# Side-chain replacements in a minibinder for a Bro-N domain-containing protein

The target was a Bro-N domain-containing protein from Microbacteriaceae.

Target sequence: MWPAWFPASCPPTDAVPASGVFYRLAANNPPVEEDFRSWMEEEMLGLRRRTWSVGRDCQASACSVFDDEAEVLRLREASGATRSRSVVSGDITGSGVMKHTPSGRNASHHSWWRPLNDTAWTRFA

Starting minibinder: QVTKDEILNAAVAFFDGNPAVARAAIREVERETGLSVDNDDDLDDFAFDFAQIQGEPFFDQVERFR

Folding the sequences together gives this model.
Amino acid sequence: MWPAWFPASCPPTDAVPASGVFYRLAANNPPVEEDFRSWMEEEMLGLRRRTWSVGRDCQASACSVFDDEAEVLRLREASGATRSRSVVSGDITGSGVMKHTPSGRNASHHSWWRPLNDTAWTRFA
Amino acid sequence: QVTKDEILNAAVAFFDGNPAVARAAIREVERETGLSVDNDDDLDDFAFDFAQIQGEPFFDQVERFR
Repeated sequence: MWPAWFPASCPPTDAVPASGVFYRLAANNPPVEEDFRSWMEEEMLGLRRRTWSVGRDCQASACSVFDDEAEVLRLREASGATRSRSVVSGDITGSGVMKHTPSGRNASHHSWWRPLNDTAWTRFA
Repeated sequence: QVTKDEILNAAVAFFDGNPAVARAAIREVERETGLSVDNDDDLDDFAFDFAQIQGEPFFDQVERFR
């Protein structure tokens, strides 16, 4: 069951069942649910103005996660805005779908489409 | 829709006030995506892709300058 705000034809049909351990930057340690909100979810809550075209709506509905901790560490160190964030990891197996979506230097980047009432975020530490 | 100036200011702030690093990062994202900060139709998607490539908190900097 997907959140009602997912766009049509999202998640993509070539996404696979979510599985494995992934890494993400979190503003809170221990992480809280809002550390896993997609940009689309934040826009729907009134916390962010939309800054993408409709062609990016499905990607904007995913939570970005990485399978390589070193890649996340490099992203954290790239900016003063991120240096105080924590690298957290968790097993997302059984919660929604994912697709390998590398971009730029982020070869381990995955898009994780979280189902309605996802609890896998609670496994992150 | 974000503007070119908002993207430029956000990139400088994201890279600790360093405009040379910010300009290099913008050119890198332009190369990777084929989008241009000089094309108004690309600006929103450029900001999105910039955040995906350089780091999601870039969007917080964009909101700061909007």

All structures, and all verdicts on whether a change strengthened, weakened or maintained binding, were computed rather than measured.

## Helix 3 and the target's tryptophans

The first mutant combined p.Phe48Trp with p.Gln52Leu, and its predicted affinity was lower than that of the starting design. In binder helix 3, Trp48 touched the same target residues as Phe48: Trp39, Trp52, Arg56, Gln59 and Ala60. Leu52 gained a backbone hydrogen bond to target Ser103 but lost the glutamine's packing against Trp39 and hydrogen bond to His109. Binder Asp45 also loosened its hold, so either the larger ring or the missing amide may have unsettled the helix.

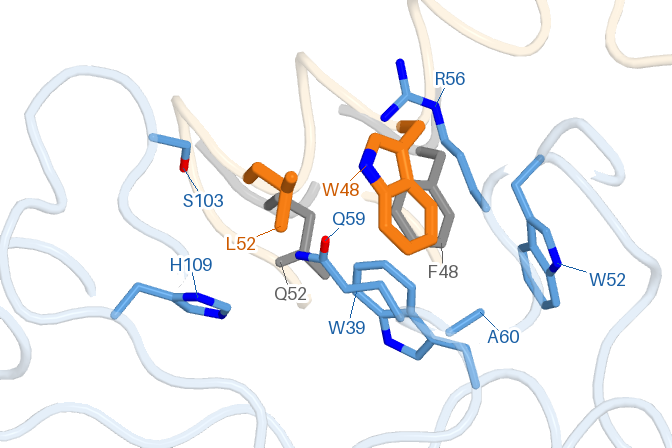
p.Phe48Trp and p.Gln52Leu, with old side chains in gray, new ones in orange, and target residues including Trp39, Trp52 and His109 in blue. Throughout, dashed lines are the polar contacts of just the one model drawn; the text goes by what most predictions agree on, which may be fewer bonds.

The starting design remained the parent sequence, the best so far and the basis for each new mutant. Pairing p.Val2Ile with p.Phe48Trp made it less likely to bind, by the model. Ile2 lost the valine's contact with target Thr51, and although Trp48 again kept its neighbours, binder Asp44 came away from target Thr51 and Trp52. In both tryptophan mutants, binder Asp45 lost its hydrogen bond to the target's Ser53 backbone, which suggested crowding by the indole.

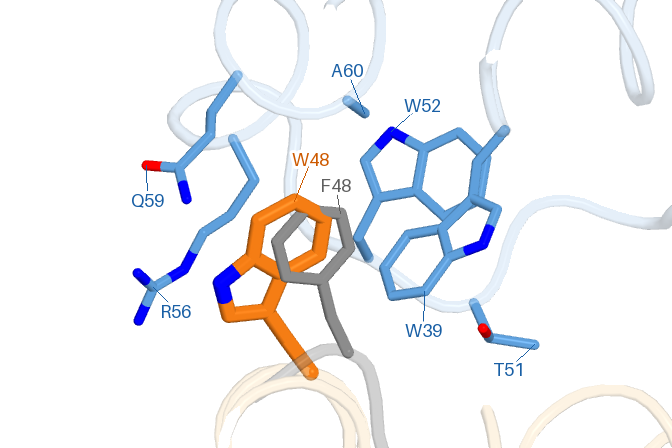
p.Phe48Trp among target Trp39, Thr51, Trp52 and Arg56.

With p.Asp44Glu and p.Phe48His, predicted affinity was far lower. The binder could not be placed reliably, leaving no new contacts to inspect. A smaller, polar imidazole was plausibly a poor substitute for a phenyl ring beside the target's tryptophans, although the replacements were not separated.

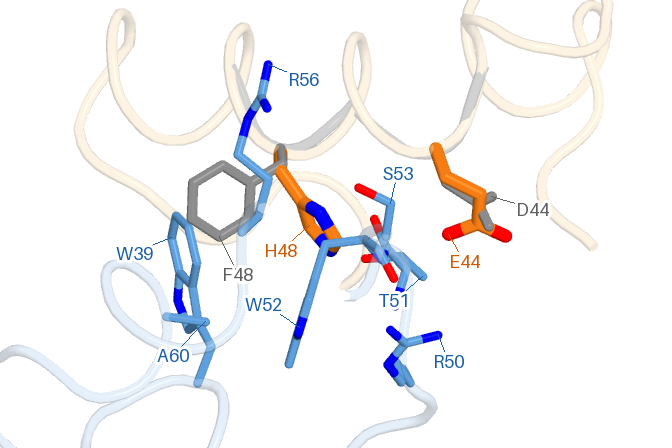
p.Phe48His and p.Asp44Glu laid onto the parent sequence's pose, near target Trp39, Thr51 and Trp52.

## Acidic side chains and their neighbours

The replacements p.Asp44Glu and p.Glu56Asp left predicted affinity about the same, and neither was kept. Glu44 held target Trp52 but released Thr51. In helix 4, the shorter Asp56 stayed against target Trp39 and exchanged a salt bridge to Arg24 and a hydrogen bond to Ser64 for a bridge to Arg85, which binder Asp60 gave up. That Glu44 was tolerated here pointed to His48 as the main trouble in the preceding mutant.

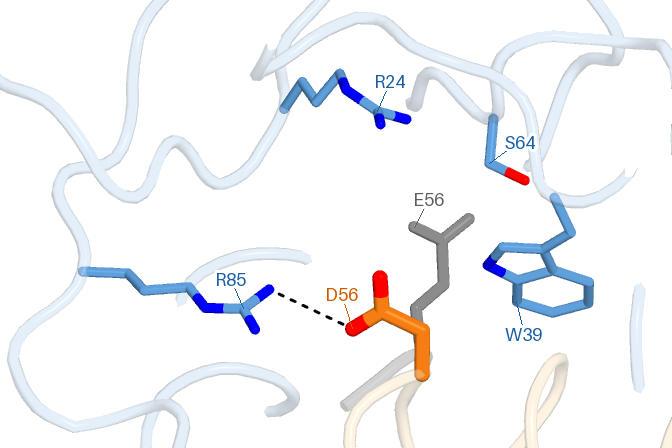
p.Glu56Asp with target Arg24, Trp39, Ser64 and Arg85.

A mutant carrying p.Asp16Glu and p.Glu32Leu was less likely to bind, by the model. In the loop after helix 1, Glu16 preserved the salt bridge to target Arg83 but lost the hydrogen bond to the Gly80 backbone, perhaps because it reached too far. In helix 2, Leu32 only grazed target Gly104, where the glutamate had packed. New contacts from the binder's C-terminal region to target Arg48 and Arg49 evidently did not compensate.

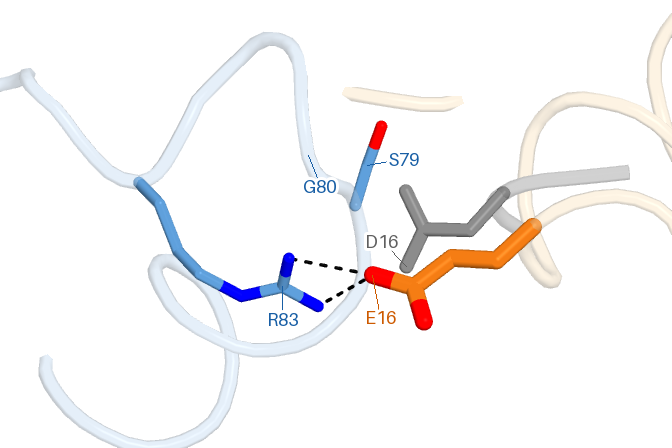
p.Asp16Glu beside target Ser79, Gly80 and Arg83.

Introducing p.Asp44Glu with p.Asp45Ser lowered predicted affinity. Binder Asp45 had hydrogen-bonded to the backbone and side chain of target Ser53 and formed a salt bridge with Arg56. The short, neutral serine hardly reached either residue. Since Glu44 kept its contact with target Trp52, as it had when tolerated, the missing carboxylate at 45 was the likelier cause.

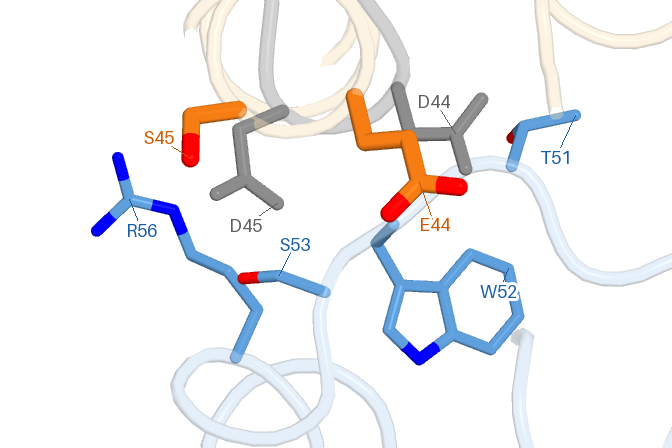
p.Asp45Ser and p.Asp44Glu with target Thr51, Trp52, Ser53 and Arg56.

## Helix 3 and the target loop around Asn106

Together, p.Asp44Glu, p.Gln52Glu and p.Gln61Phe made the design far less likely to bind, by the model. No trustworthy complex emerged. Binder Gln52 had lain against target Trp39 and hydrogen-bonded to His109, and a negative charge there may have been costly to desolvate. Gln61 in helix 4 had only brushed target Ala81, but its replacement could not be excluded as a cause.

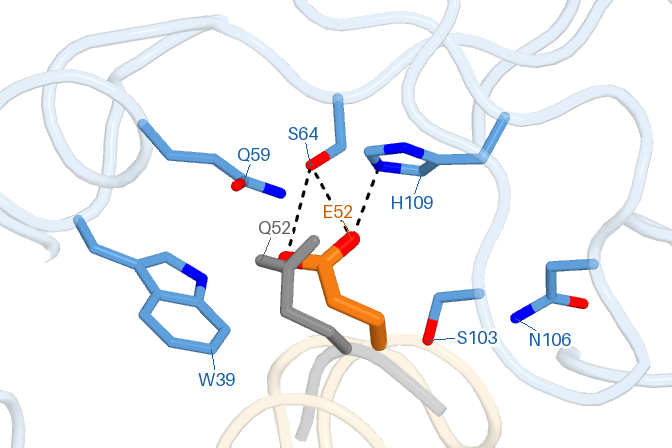
p.Gln52Glu near target Trp39, Gln59, Asn106 and His109.

For p.Phe14Leu with p.Ile53Ala, predicted affinity came out lower. Leu14 in helix 1 preserved the packing and backbone hydrogen bond to target Ser79. Ala53 kept its contact with target Ser103 and backbone bond to Asn106 but no longer reached Gly104, suggesting that a methyl group covered too little of this loop. Binder Asp45 and Pro57 also lost some packing.

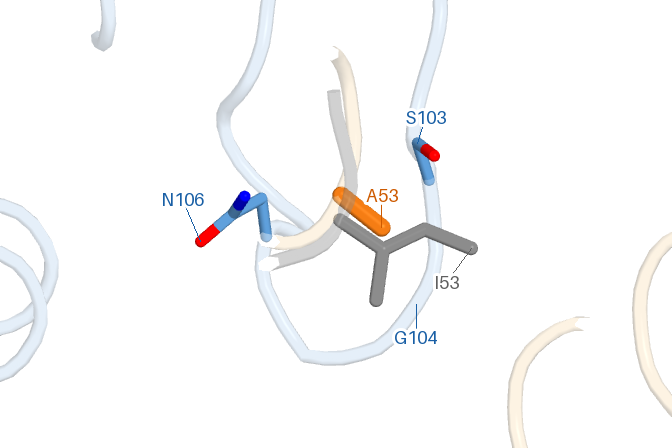
p.Ile53Ala against target Ser103, Gly104 and Asn106.

The helix 3 replacements p.Asp44His, p.Phe48Tyr and p.Ile53Leu gave a much lower predicted affinity. With the binder's placement uncertain, only the old contacts offered clues. Tyrosine may have pushed a hydroxyl into the snug site around binder Phe48, while the other replacements altered residues that had rested on target Trp52 and Gly104.

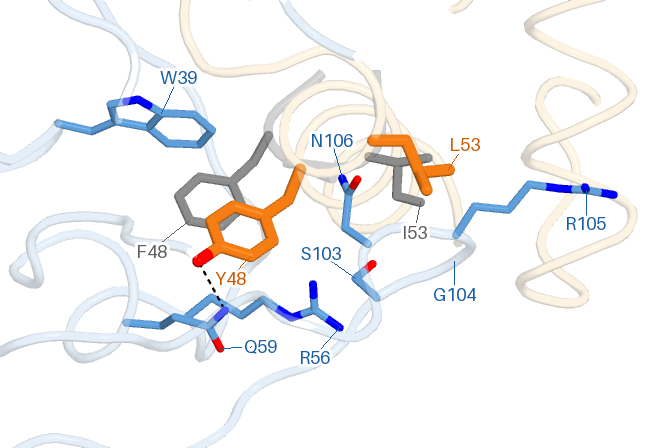
p.Phe48Tyr and p.Ile53Leu with target Trp39, Arg56, Gln59 and Ser103 through Asn106.

A mutant bearing p.Asp44Leu, p.Gln52Phe and p.Arg66Trp was much less likely to bind, by the model. It had no dependable docking arrangement. Each replacement put a hydrophobic side chain at a polar position, and Phe52 could not have reproduced the glutamine's side-chain hydrogen bond to target His109, but the individual effects remained unknown.

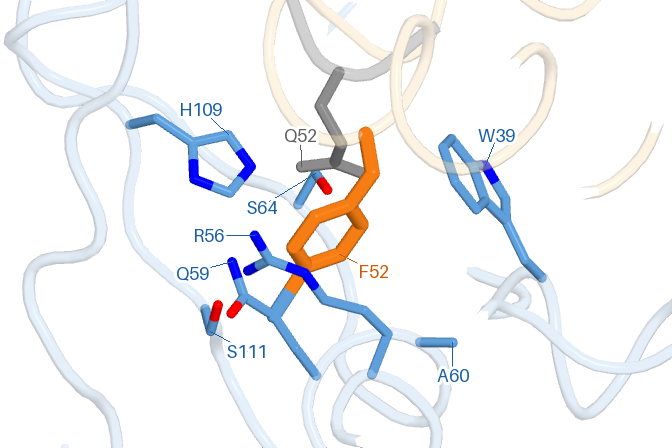
p.Gln52Phe among target Trp39, Gln59, Ser64 and His109.

## Helices 1 and 4 and the surface around target Trp39

When p.Phe14Ser accompanied p.Glu56Met, predicted affinity fell far below that of the parent sequence. The complex was too uncertain to interpret. Serine removed the ring that had rested on target Ser79 and might also have supported the binder's fold. Methionine removed the carboxylate that had engaged target Arg24 and Ser64.

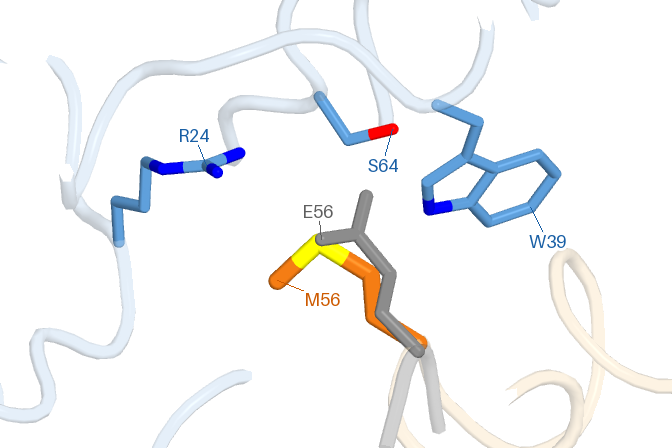
p.Glu56Met beside target Arg24, Trp39 and Ser64.

Combining p.Phe14Ile, p.Ala51Lys and p.Arg66Tyr made binding far less likely, by the model. No clear binding mode was found. Binder Ala51 had sat directly against target Trp39, where a long, charged lysine might not fit. Tyrosine removed the like-charge pairing of binder Arg66 with target Arg49, but any benefit was hidden in this combination.

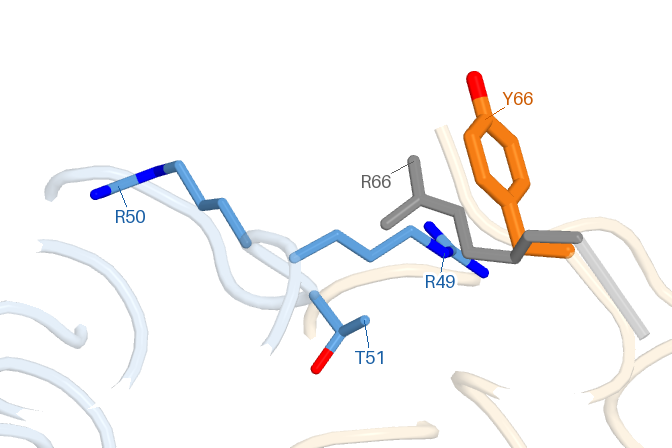
p.Arg66Tyr near target Arg49, Arg50 and Thr51.

The adjacent replacements p.Phe15His and p.Asp16Ser sharply lowered predicted affinity. The binder's position was left unresolved. Serine could not have kept Asp16's salt bridge to target Arg83. Binder Phe15 had scarcely met target Ala78, so any harm from histidine may have arisen within the binder itself.

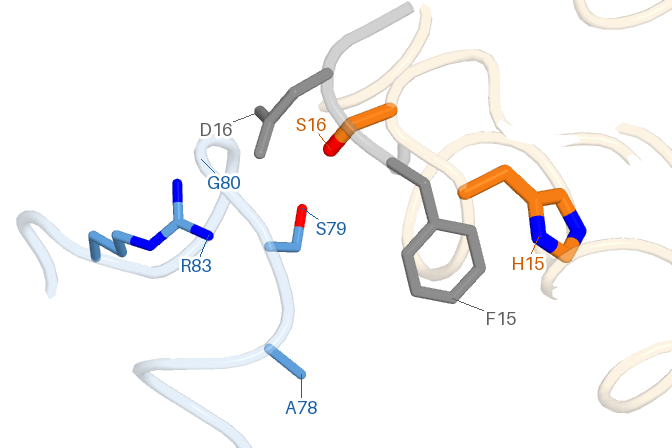
p.Asp16Ser and p.Phe15His laid onto the parent sequence's pose, by target Ala78, Ser79, Gly80 and Arg83.

With p.Asp49Glu and p.Asp60Met, the model rated binding much less likely. It produced no reliable geometry. In the parent sequence, Asp49 had paired with target Arg56, and Asp60 with target Arg48 and Arg85. Lengthening one acid and removing the other plausibly spoiled the match to this basic surface.

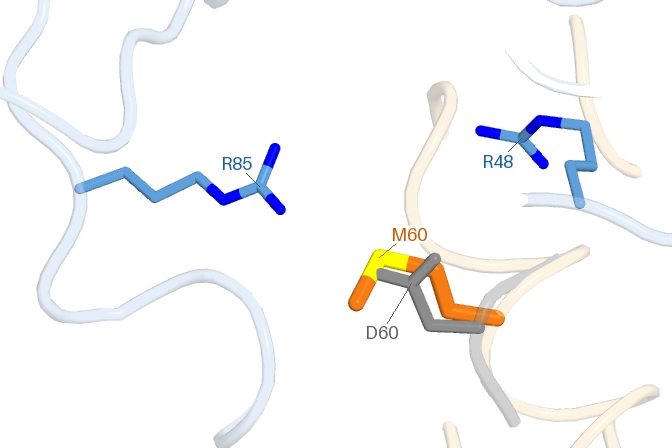
p.Asp60Met with target Arg48 and Arg85.

The mutant with p.Glu32Asp, p.Phe48His and p.Glu56Asp had far lower predicted affinity. It could not be docked with confidence. Asp56 had been tolerated earlier, whereas both His48 mutants had fared very badly, making the lost phenyl ring the leading suspect. Shortening binder Glu32 beside target Gly104 may have contributed.

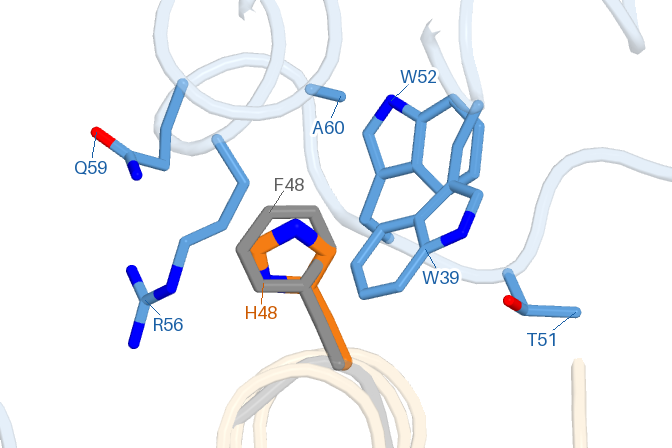
p.Phe48His laid onto the parent sequence's pose, among target Trp39, Trp52, Arg56 and Ala60.

## The ends of helices 3 and 4

The combination of p.Asp44Pro, p.Gln52Arg and p.Glu63Asp gave higher predicted affinity and became the parent sequence. Pro44 rested on target Trp52, and proline early in a helix may also have steadied the backbone. Arg52 kept the contacts with target Trp39 and Asn106 and hydrogen-bonded to the Thr101 backbone instead of His109. Asp63 paired with target Arg48 instead of Arg49, while binder Arg66 gained a hydrogen bond to the target's Arg50 backbone. No single replacement could be credited.

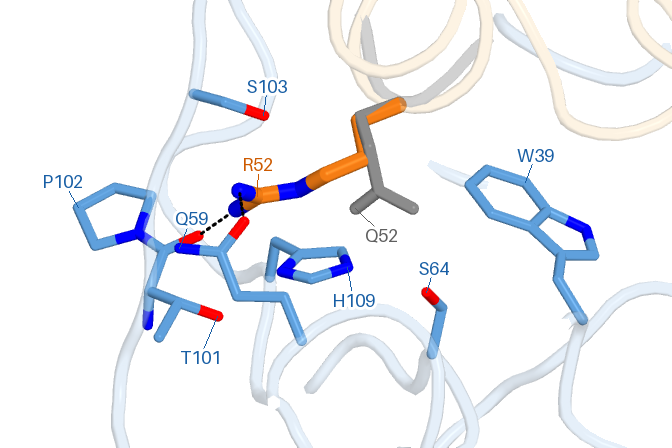
p.Gln52Arg with target Trp39, Thr101, Pro102 and His109.

Adding p.Gln54Trp and p.Glu56Asp made the design more likely to bind, by the model, and both were carried forward. Gln54 had only skimmed target Leu75, Ala78 and Arg105, whereas the broad indole packed against Ala78 and Arg105. Binder Ile53 also gained target Arg105, although binder Arg52 slipped from Trp39 and Asn106. Asp56 again took over target Arg85 from binder Asp60. Because the earlier mutant with that exchange had been neutral, Trp54 seemed the likelier contributor, though it was not tested alone.

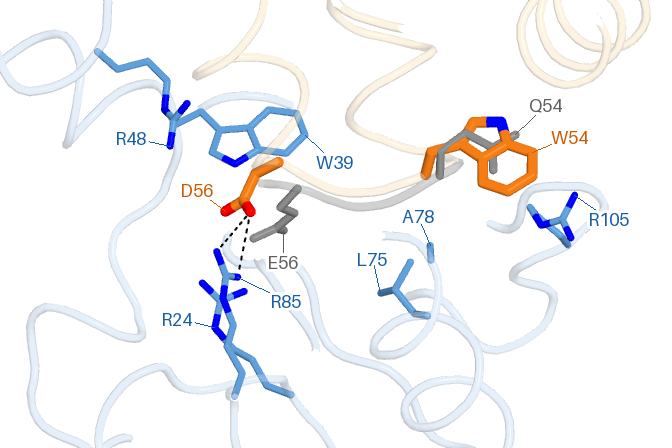
p.Glu56Asp and p.Gln54Trp with target Arg24, Trp39, Ala78, Arg85 and Arg105.

With p.Val21Lys and p.Asp63Glu, predicted affinity was higher, and this mutant became the parent sequence. Binder Asp63 had by then lost its salt bridge and lay only at the fringe of target Arg49; the restored, longer glutamate both packed and paired with that arginine. Neither valine nor lysine at position 21 in helix 2 made a consistent target contact, so the contacts did not explain any contribution from that site.

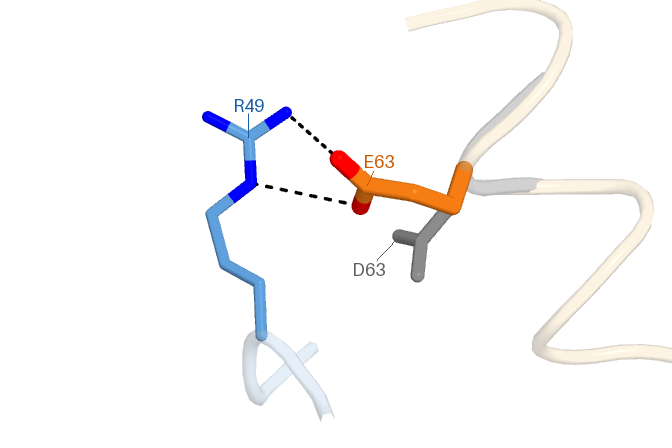
p.Asp63Glu beside target Arg49.

After p.Arg52Gln and p.Trp54Phe, the design was about as likely to bind, by the model, and the parent sequence was retained. Where Arg52 had made only glancing contacts, Gln52 packed against target Trp39 and hydrogen-bonded to Gln59 and Ser64. The smaller Phe54 kept target Arg105 but lost Ala78, so gains and losses may have cancelled.

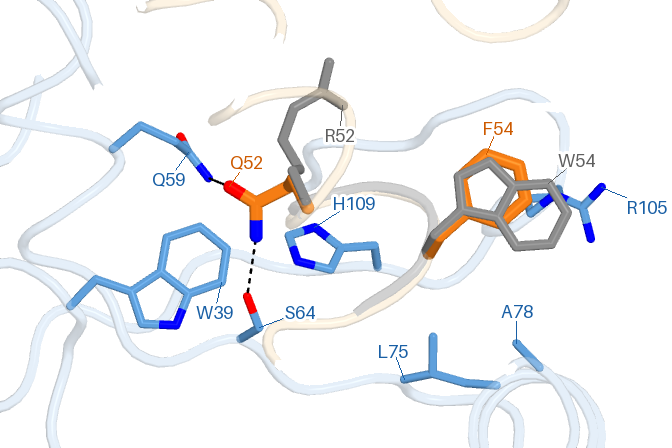
p.Arg52Gln and p.Trp54Phe with target Trp39, Gln59, Ser64, Ala78 and Arg105.

## The whole interface

The best design overall carried p.Val21Lys, p.Asp44Pro, p.Gln52Arg, p.Gln54Trp and p.Glu56Asp. Its predicted affinity was far higher than that of the starting design, and its interface was modelled with confidence.

Final sequence: QVTKDEILNAAVAFFDGNPAKARAAIREVERETGLSVDNDDDLPDFAFDFARIWGDPFFDQVERFR

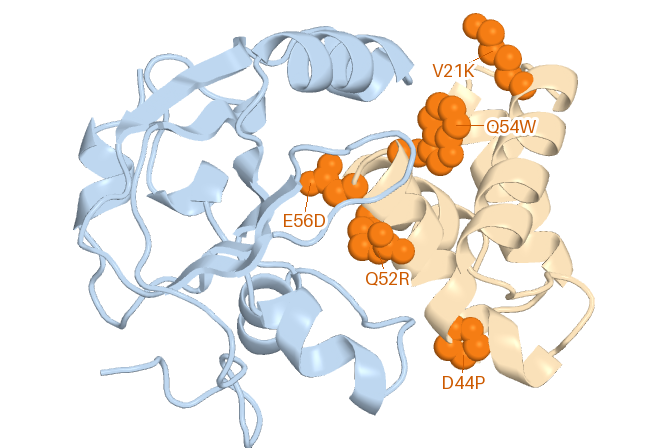
The final complex, with the target in pale blue, the binder in pale orange and side chains differing from the start as orange spheres.

The predictions favored a hydrophobic centre over target Trp39 and Trp52, built from binder Phe48, a small Ala51 and Phe59, with Pro44 at its edge. Beside it, they favored a bulky aliphatic Ile53 and an aromatic residue at 54 against target Arg105, and Phe14 against target Ala78 and Ser79. Binder position 52 accommodated glutamine or arginine, both polar hydrogen-bond donors.

Around that centre, the predictions favored acids of suitable reach for the target's arginines: binder Asp16 for Arg83, Glu28 for Arg105, Asp45 and Asp49 for Arg56, Asp56 for Arg85, and Glu63 for Arg49. Binder Asp16 and Asp45 also hydrogen-bonded to the target backbone.

Mutants were disfavored when they put histidine, tyrosine or tryptophan at binder position 48, leucine, phenylalanine or glutamate at 52, lysine at 51 or alanine at 53. So were those that replaced Phe14 or removed the acids at 16, 45, 56 or 60. Because every mutant combined replacements, these preferences at single positions remained inferences.